The target is 8-oxo-dGTP diphosphatase from Verrucomicrobiota.

Target sequence: MMLAAMSTPPLPVVCALIEDGAGRVLVAQRPAHKHLGLKWEFAGGKVEPGEAPEAALVREIREELGCTIVLRAPLPRYTHDYGTVVIEMIPFRCALGPGSPAPQAHEHVALRWVTPAELPALDLAPADRPLLAKLGG

Starting binder sequence: QSIEAKKREFLEKEDILFDQEDDIMELAENQHEYQMLFASKSNRRQLRKKYRRSKKAIEKEYEKKIEEAYKKIMEQ

In silico complex, binder last:
């Protein structure tokens, strides 16, 4: 999926690094019956056709976690190759919006607030691991 | 562990693996549909061919995972 693949773009996927203001970030554990089951991830999902990435992320977080977020900053995008599928990961630093309920695991089997120091020990989905350098730095 | 208990454990694992296969297969389909939106006139056949190869590769990967689960559960 090199330069020639720009005529065949990777599937855009957004994810949220939701920070609690105390040095922790929210991670969510995938259901066992999904691809990469029981691995930990930063919550998010596919960008739908015609949808802005920011809107997709707000929508996905509402659906998956039942909360509202404020997008604080984009992080550099990158591609991840599963071998059979290539995605473009579009990550954002986020915080819970004013008046938001606490995150709830509507689609995940567990949620955890973790420090960056704890992230390397988690069994993270491979597509999310590049973000550790951006949080730990 | 009884043979019947091992069979039940394997069937449960097999069901999970089939669900996981379906999940990544849907992602591959979403990628294909997304790429077709941007396809040039010369790219469409190649995208369909790539998609067929991706589906086949996913199927082979999960056949292998199921075989490995069988060996781990039933042959030990």
């Amino acid at each position: 999926m090199m330069l020639a693949a720009m005529s065949t773009p990777p599937l855009p996927v957004v994810c949220a690094l939701i920070e609690d203001g105390a040095g922790r970030v929210l991670v969510a554990q995938r259901p066992a019956h999904k691809h990469l089951g029981l691995k930990w991830e930063f919550a998010g999902g596919k960008v739908e056709p015609g949808e802005a990435p920011e809107a997709a992320l707000v929508r996905e977080i509402r659906e998956e976690l039942g909360c509202t977020i404020v997008l604080r900053a984009p992080l550099p995008r990158y591609t991840h190759d599963y071998g059979t599928v290539v995605i473009e990961m579009i990550p954002f630093r986020c915080a819970l919006g004013p008046g938001s309920p606490a995150p709830q695991a509507h689609e995940h089997v567990a949620l955890r607030w973790v420090t960056p120091a704890e992230l390397p020990a988690l069994d993270l989905a491979p597509a999310d691991r590049p973000l550790l350098a951006k949080l730990g730095g | 562990q009884s043979i019947e208990a091992k069979k039940r454990e394997f069937l449960e694992k097999e069901d999970i693996l089939f669900d996981q296969e379906d999940d990544i297969m849907e992602l591959a389909e979403n990628q294909h549909e997304y790429q077709m939106l941007f396809a040039s006139k010369s790219n469409r056949r190649q995208l369909r061919k790539k998609y067929r190869r991706s589906k086949k590769a996913i199927e082979k990967e999960y056949e292998k995972k199921i075989e490995e689960a069988y060996k781990k559960i039933m042959e030990q």

All structures here are computed models, and every effect on binding is a prediction, not a measurement.

Problem. The starting binder is the parent. Its Q35, in helix 1, packs against target T8 and P9 and hydrogen-bonds to the P9 backbone. What does Q35N do?

Solution. The predicted effect is strongly negative. N35 keeps only the packing on P9, and binder F38 loses that proline, though Q31 gains packing on target V86. One carbon shorter, asparagine probably cannot reach the backbone.

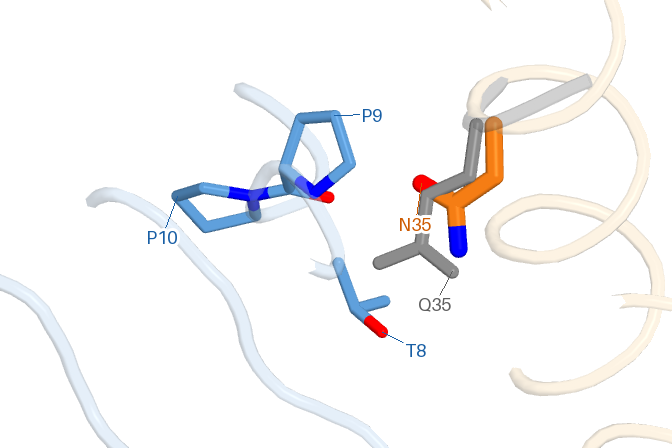
Q35N beside target T8, P9 and P10, with the old side chain gray, the new one orange and target residues blue. In every panel, a dashed line is a polar contact in that particular model; the text counts only contacts that most of the models share.

Problem. Now Q35N comes with K50R, at a helix 2 position with no steady target contact. How does the pair fare?

Solution. It is computed to be unfavorable, though less so than Q35N alone. N35 again lacks the hydrogen bond, while R50 grazes target S7 and T8, perhaps compensating a little.

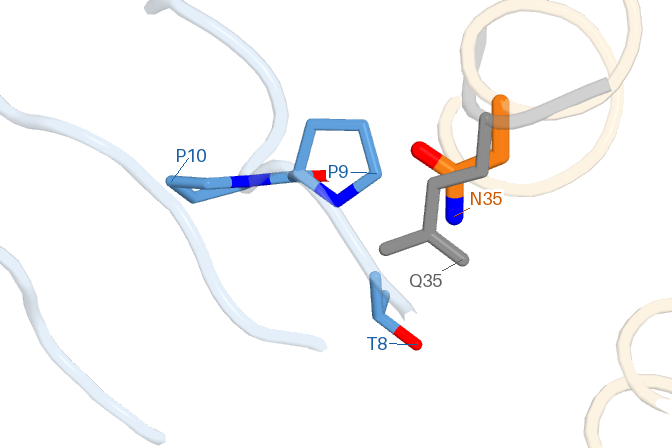
Q35N near target T8, P9 and P10.

Problem. Binder Q46, in helix 2, makes no lasting contact with the target. Does Q46L matter?

Solution. The predicted effect is neutral. Leucine finds no steady partner either, so the parent stays.

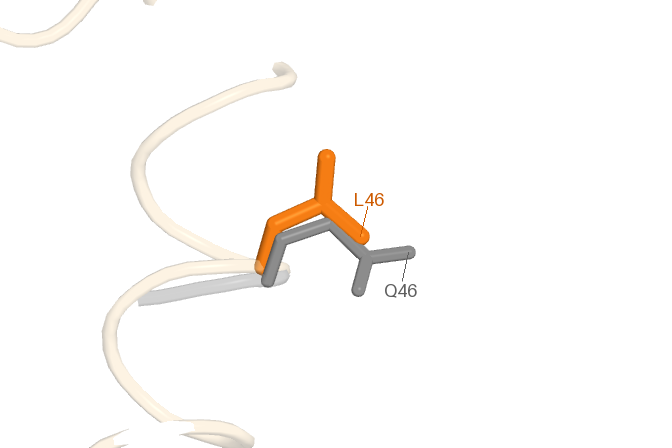
Q46L, with no target residue close enough to draw.

Problem. Binder S54, in helix 2, hydrogen-bonds to the backbone of target T84. What follows from S54N?

Solution. The predicted effect is positive, and this mutant becomes the parent. N54 keeps the bond and also packs on T84, while binder Q31 gains its own bond to that backbone. The larger polar side chain seems to fit this loop more snugly.

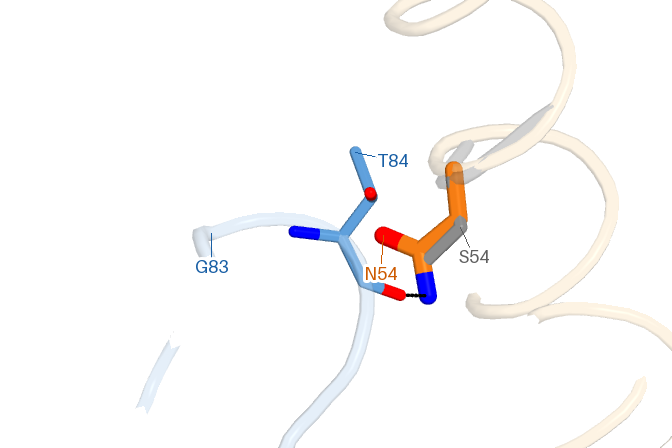
S54N beside target G83 and T84.

Problem. Binder Q31, in helix 1, hydrogen-bonds to the backbone of target T84 and V86 and packs on V85. How does Q31Y compare?

Solution. The mutation is computed to be highly unfavorable. Y31 packs on V85 and V86 but makes neither bond. Binder L27 also loses target L11, and Q35 loses its bond and packing with P9. In this parent, the ring's packing apparently fails to repay those losses.

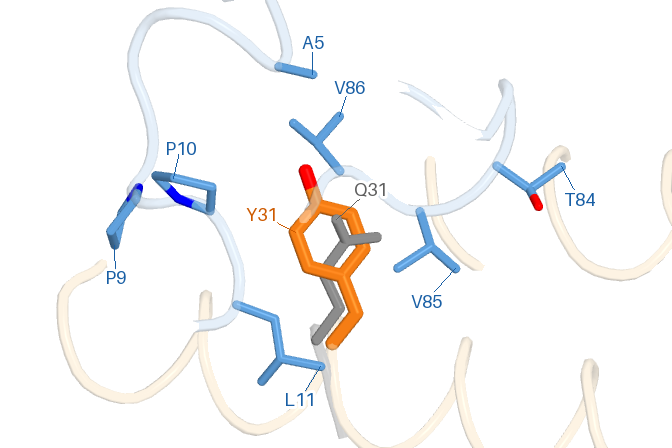
Q31Y among target A5, P9, P10, L11, T84, V85 and V86.

Problem. What if binder Q35, with its packing on target T8 and P9 and its bond to the P9 backbone, undergoes Q35Y?

Solution. A large negative effect is predicted. Tyrosine packs on both residues but lacks the bond, and binder Y34 loses target P10. Together with Q35N, this suggests the site needs an amide at glutamine's reach.

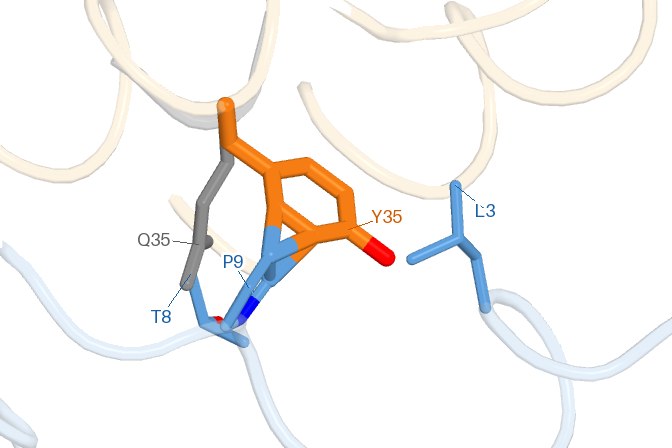
Q35Y near target L3, T8 and P9.

Problem. Binder Q46 still has no steady target partner. What does Q46L do alongside N54?

Solution. Predicted binding is essentially unchanged. L46 remains unengaged, and new packing of binder N43 on target S7 brings no evident benefit.

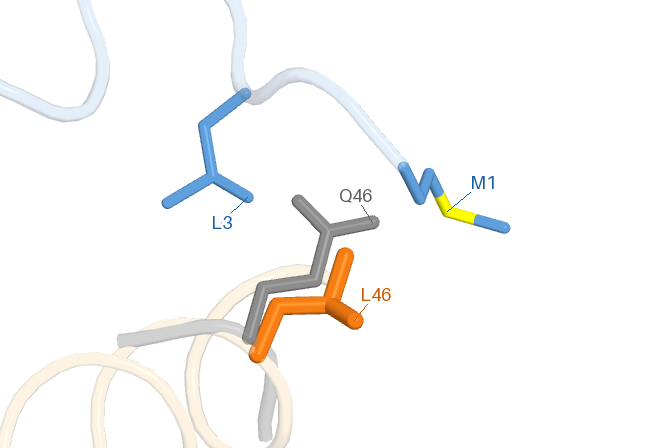
Q46L with target M1 and L3.

Problem. Binder I24, in helix 1, packs on target H35, and I58, in helix 2, packs on T84. What happens with I24F and I58W together?

Solution. The pair is computed to be very unfavorable. No reliable bound arrangement emerges, so contacts cannot explain the result. Added bulk may crowd the interface, but neither mutation can be singled out.

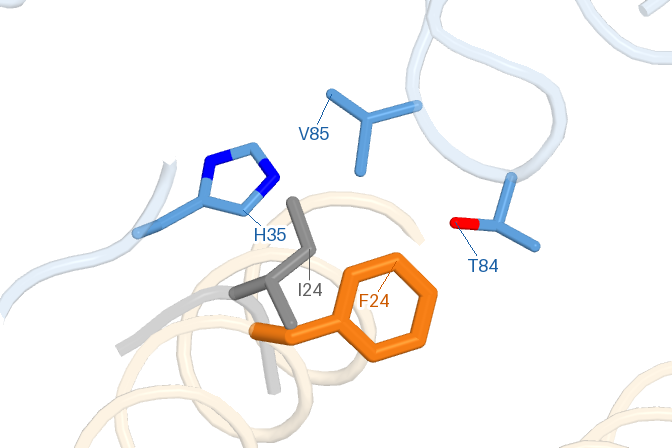
I24F near target H35, T84 and V85.

Problem. Binder D19, in helix 1, packs on target H33 and hydrogen-bonds to it in this parent. What is the effect of D19Q?

Solution. The prediction barely moves, and D19 stays. Q19 keeps the packing without the bond; binder N30 gains target L11, while Q20 loses H35. That bond appears dispensable.

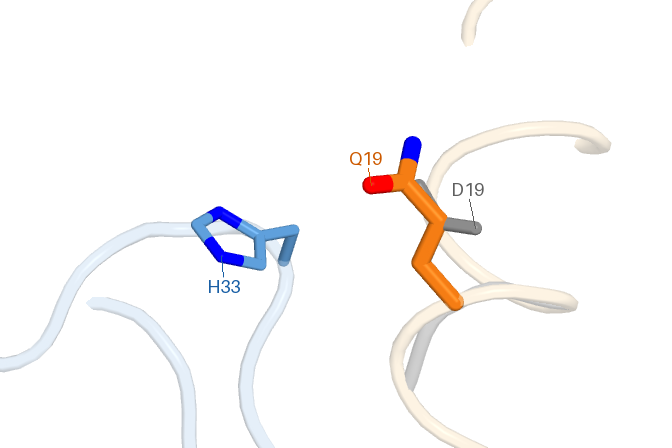
D19Q beside target H33.

Problem. Binder D23, in helix 1, forms salt bridges with target R30 and K34, packs on K34 and H35, and bonds to the H35 backbone. How does D23W fare with D19R, which replaces the aspartate touching target H33?

Solution. The predicted effect is severely negative, and the model cannot place the binder confidently. Removing two negative charges and adding a positive one plausibly suits this basic patch poorly, though each mutation's share is unknown.

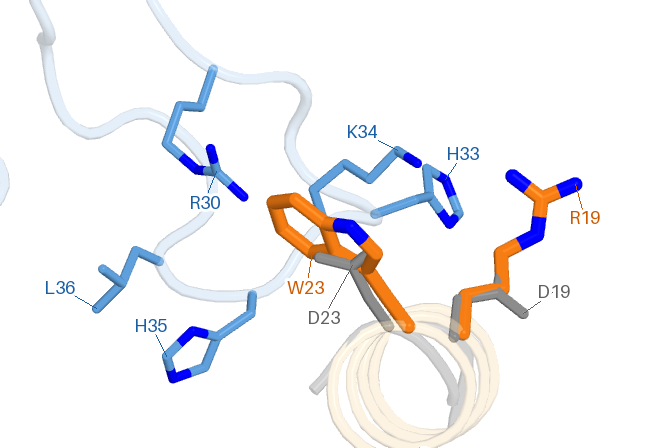
D23W and D19R, laid onto the parent's pose, with target R30, H33, K34, H35 and L36.

Problem. Binder Y34, in helix 1, lies against target P9, P10, L11 and P12, while I24 touches H35. What comes of Y34I with I24H?

Solution. This mutant is computed to be strongly unfavorable, with no dependable pose. Aromatic rings stack well on prolines, so losing tyrosine may be costly, but the polar histidine could also contribute.

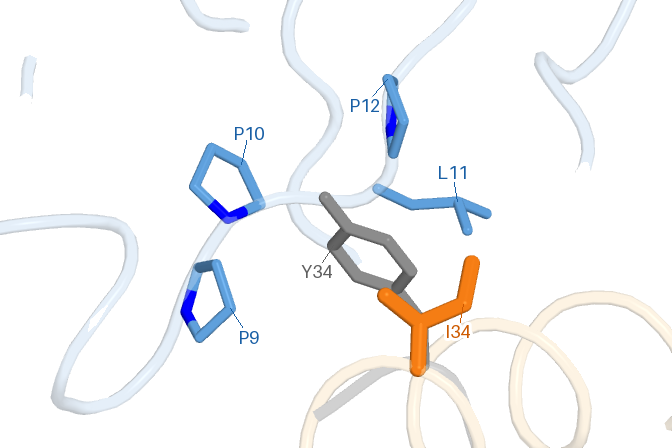
Y34I, laid onto the parent's pose, with target P9, P10, L11 and P12.

Problem. In helix 1, binder I24 packs on target H35 and N30 on target K46. What do I24F and N30D do together?

Solution. The combination is computed to be favorable and becomes the parent, retaining N54. F24 reaches target Y82 and V85 as well as H35, while D30 packs on L11 and K46 and forms a salt bridge with K46. Broader nonpolar contact and charge pairing could both help, and the credit cannot be divided. Since F24 fits here, I58W is the likelier source of the earlier pair's trouble.

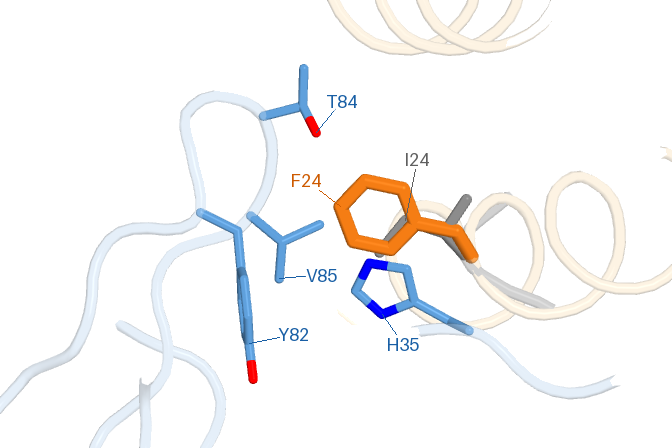
I24F among target H35, Y82, T84 and V85.

Problem. Binder Q20, in helix 1, bonds to the backbone of target A32 and H33 and packs on H33, K34 and H35. Y34 covers target P9 through P12. What results from Q20A with Y34D?

Solution. The predicted effect is sharply negative. A20 keeps only its backbone-to-backbone bond with H33 and packing on K34, and D34 merely brushes L11, P12 and P49. Binder D23 also stops packing on H35, and Q35 loses P9. Two broad contacts shrink at once, and either could account for the drop.

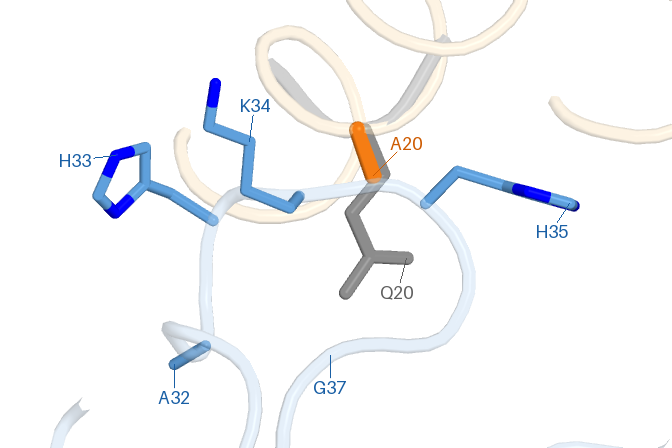
Q20A near target A32, H33, K34, H35 and G37.

Problem. Binder F38, in helix 1, only grazes target P9 in this parent. Does F38L change anything?

Solution. The computed effect is negligible, so F38 stays. Leucine does pack on P9, but this peripheral contact seems to count for little.

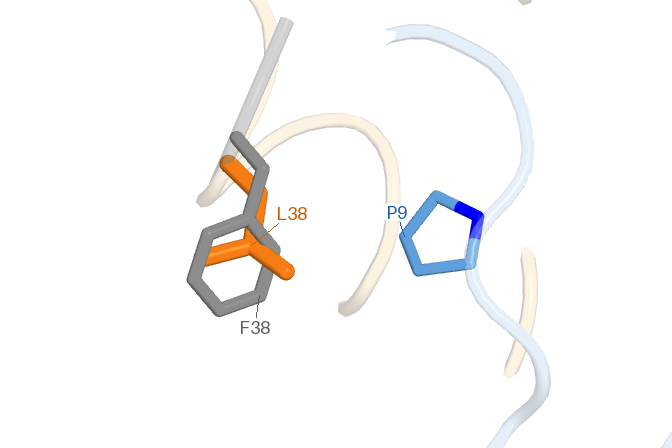
F38L beside target P9.

Problem. With F24 and D30 in place, binder Q46 still lacks a steady target contact. What does Q46L do here?

Solution. Once more the predicted effect is neutral. Leucine stays clear of the interface and is not kept.

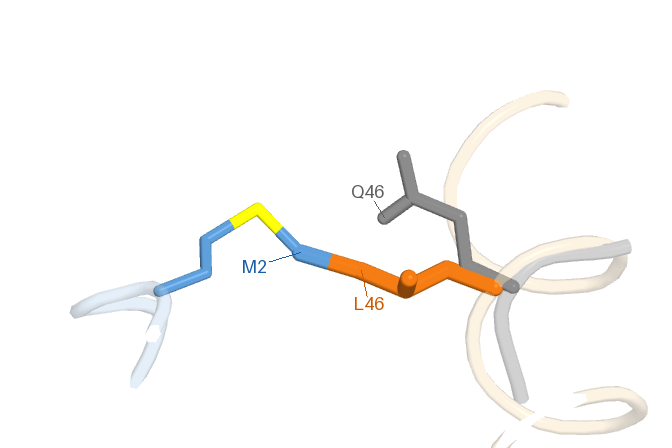
Q46L with target M2.

Problem. Binder Q31 still bonds to the backbone of target T84 and V86 and packs on V85. How does Q31Y fare in this parent?

Solution. It is computed to make little difference, and Q31 stays. Y31 now packs on T84 as well as V85 and V86, yet both bonds vanish again, as do the contacts of binder L27 with target L11 and Q35 with P9. Such similar contacts do not explain the milder outcome; F24 and D30 may make the interface more forgiving.

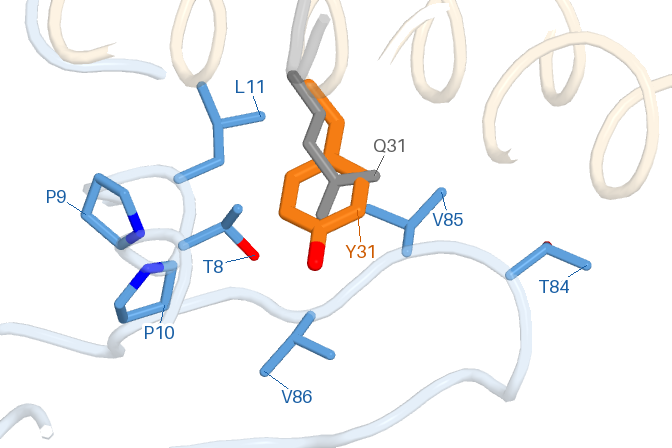
Q31Y among target T8, P9, P10, L11, T84, V85 and V86.

Problem. Binder A28, in helix 1, makes only a glancing contact with target V85. What does A28Y do?

Solution. The predicted effect is negative. Y28 packs on T84 and V85, and binder Q31 gains target L11, but N54 loses its bond to T84 and D23 its packing on H35. The ring probably nudges the binder away from better contacts.

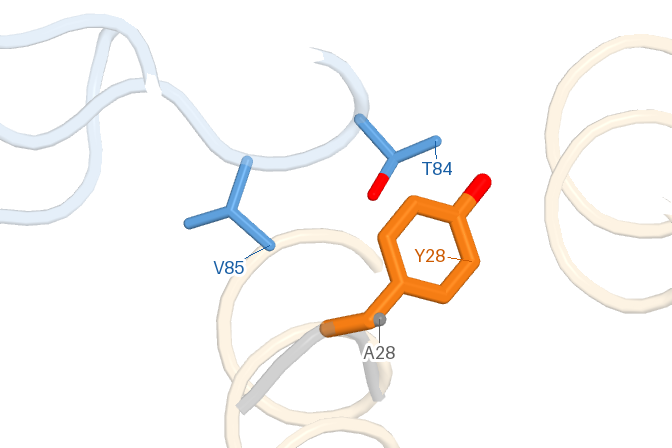
A28Y beside target T84 and V85.

The best design carries S54N, I24F and N30D. It is predicted to bind better than the starting binder, with a confidently modelled interface.

Final binder sequence: QSIEAKKREFLEKEDILFDQEDDFMELAEDQHEYQMLFASKSNRRQLRKKYRRNKKAIEKEYEKKIEEAYKKIMEQ

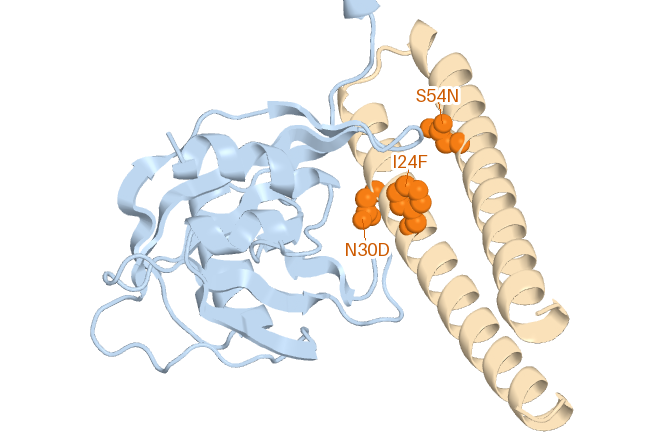
The final complex, with the target pale blue, the binder pale orange and side chains that differ from the start as orange spheres.

The predictions favor a binder whose helix 1 carries most of the interface. Aspartates at binder positions 23 and 30 meet positive charges: target R30 and K34 for the first, K46 for the second. Nonpolar contact comes from F24 against target H35, Y82 and V85, L27 against L11 and V85, and Y34 along P9 through P12. Support for positions 20, 23, 24, 30 and 34 comes from paired mutations, so their individual weights are uncertain.

The target's exposed backbone favors amides of suitable length: binder Q35 for P9, N54 from helix 2 for T84, Q20 for A32, and Q31 for T84 and V86, although the cost of tyrosine at 31 depends on the parent. Binder positions 19, 38 and 46 tolerate the single changes tried without a predicted gain. The models argue against asparagine or tyrosine at 35, a bulky ring at 28 and probably 58, and stripping the acidic residues that face the target's basic patch.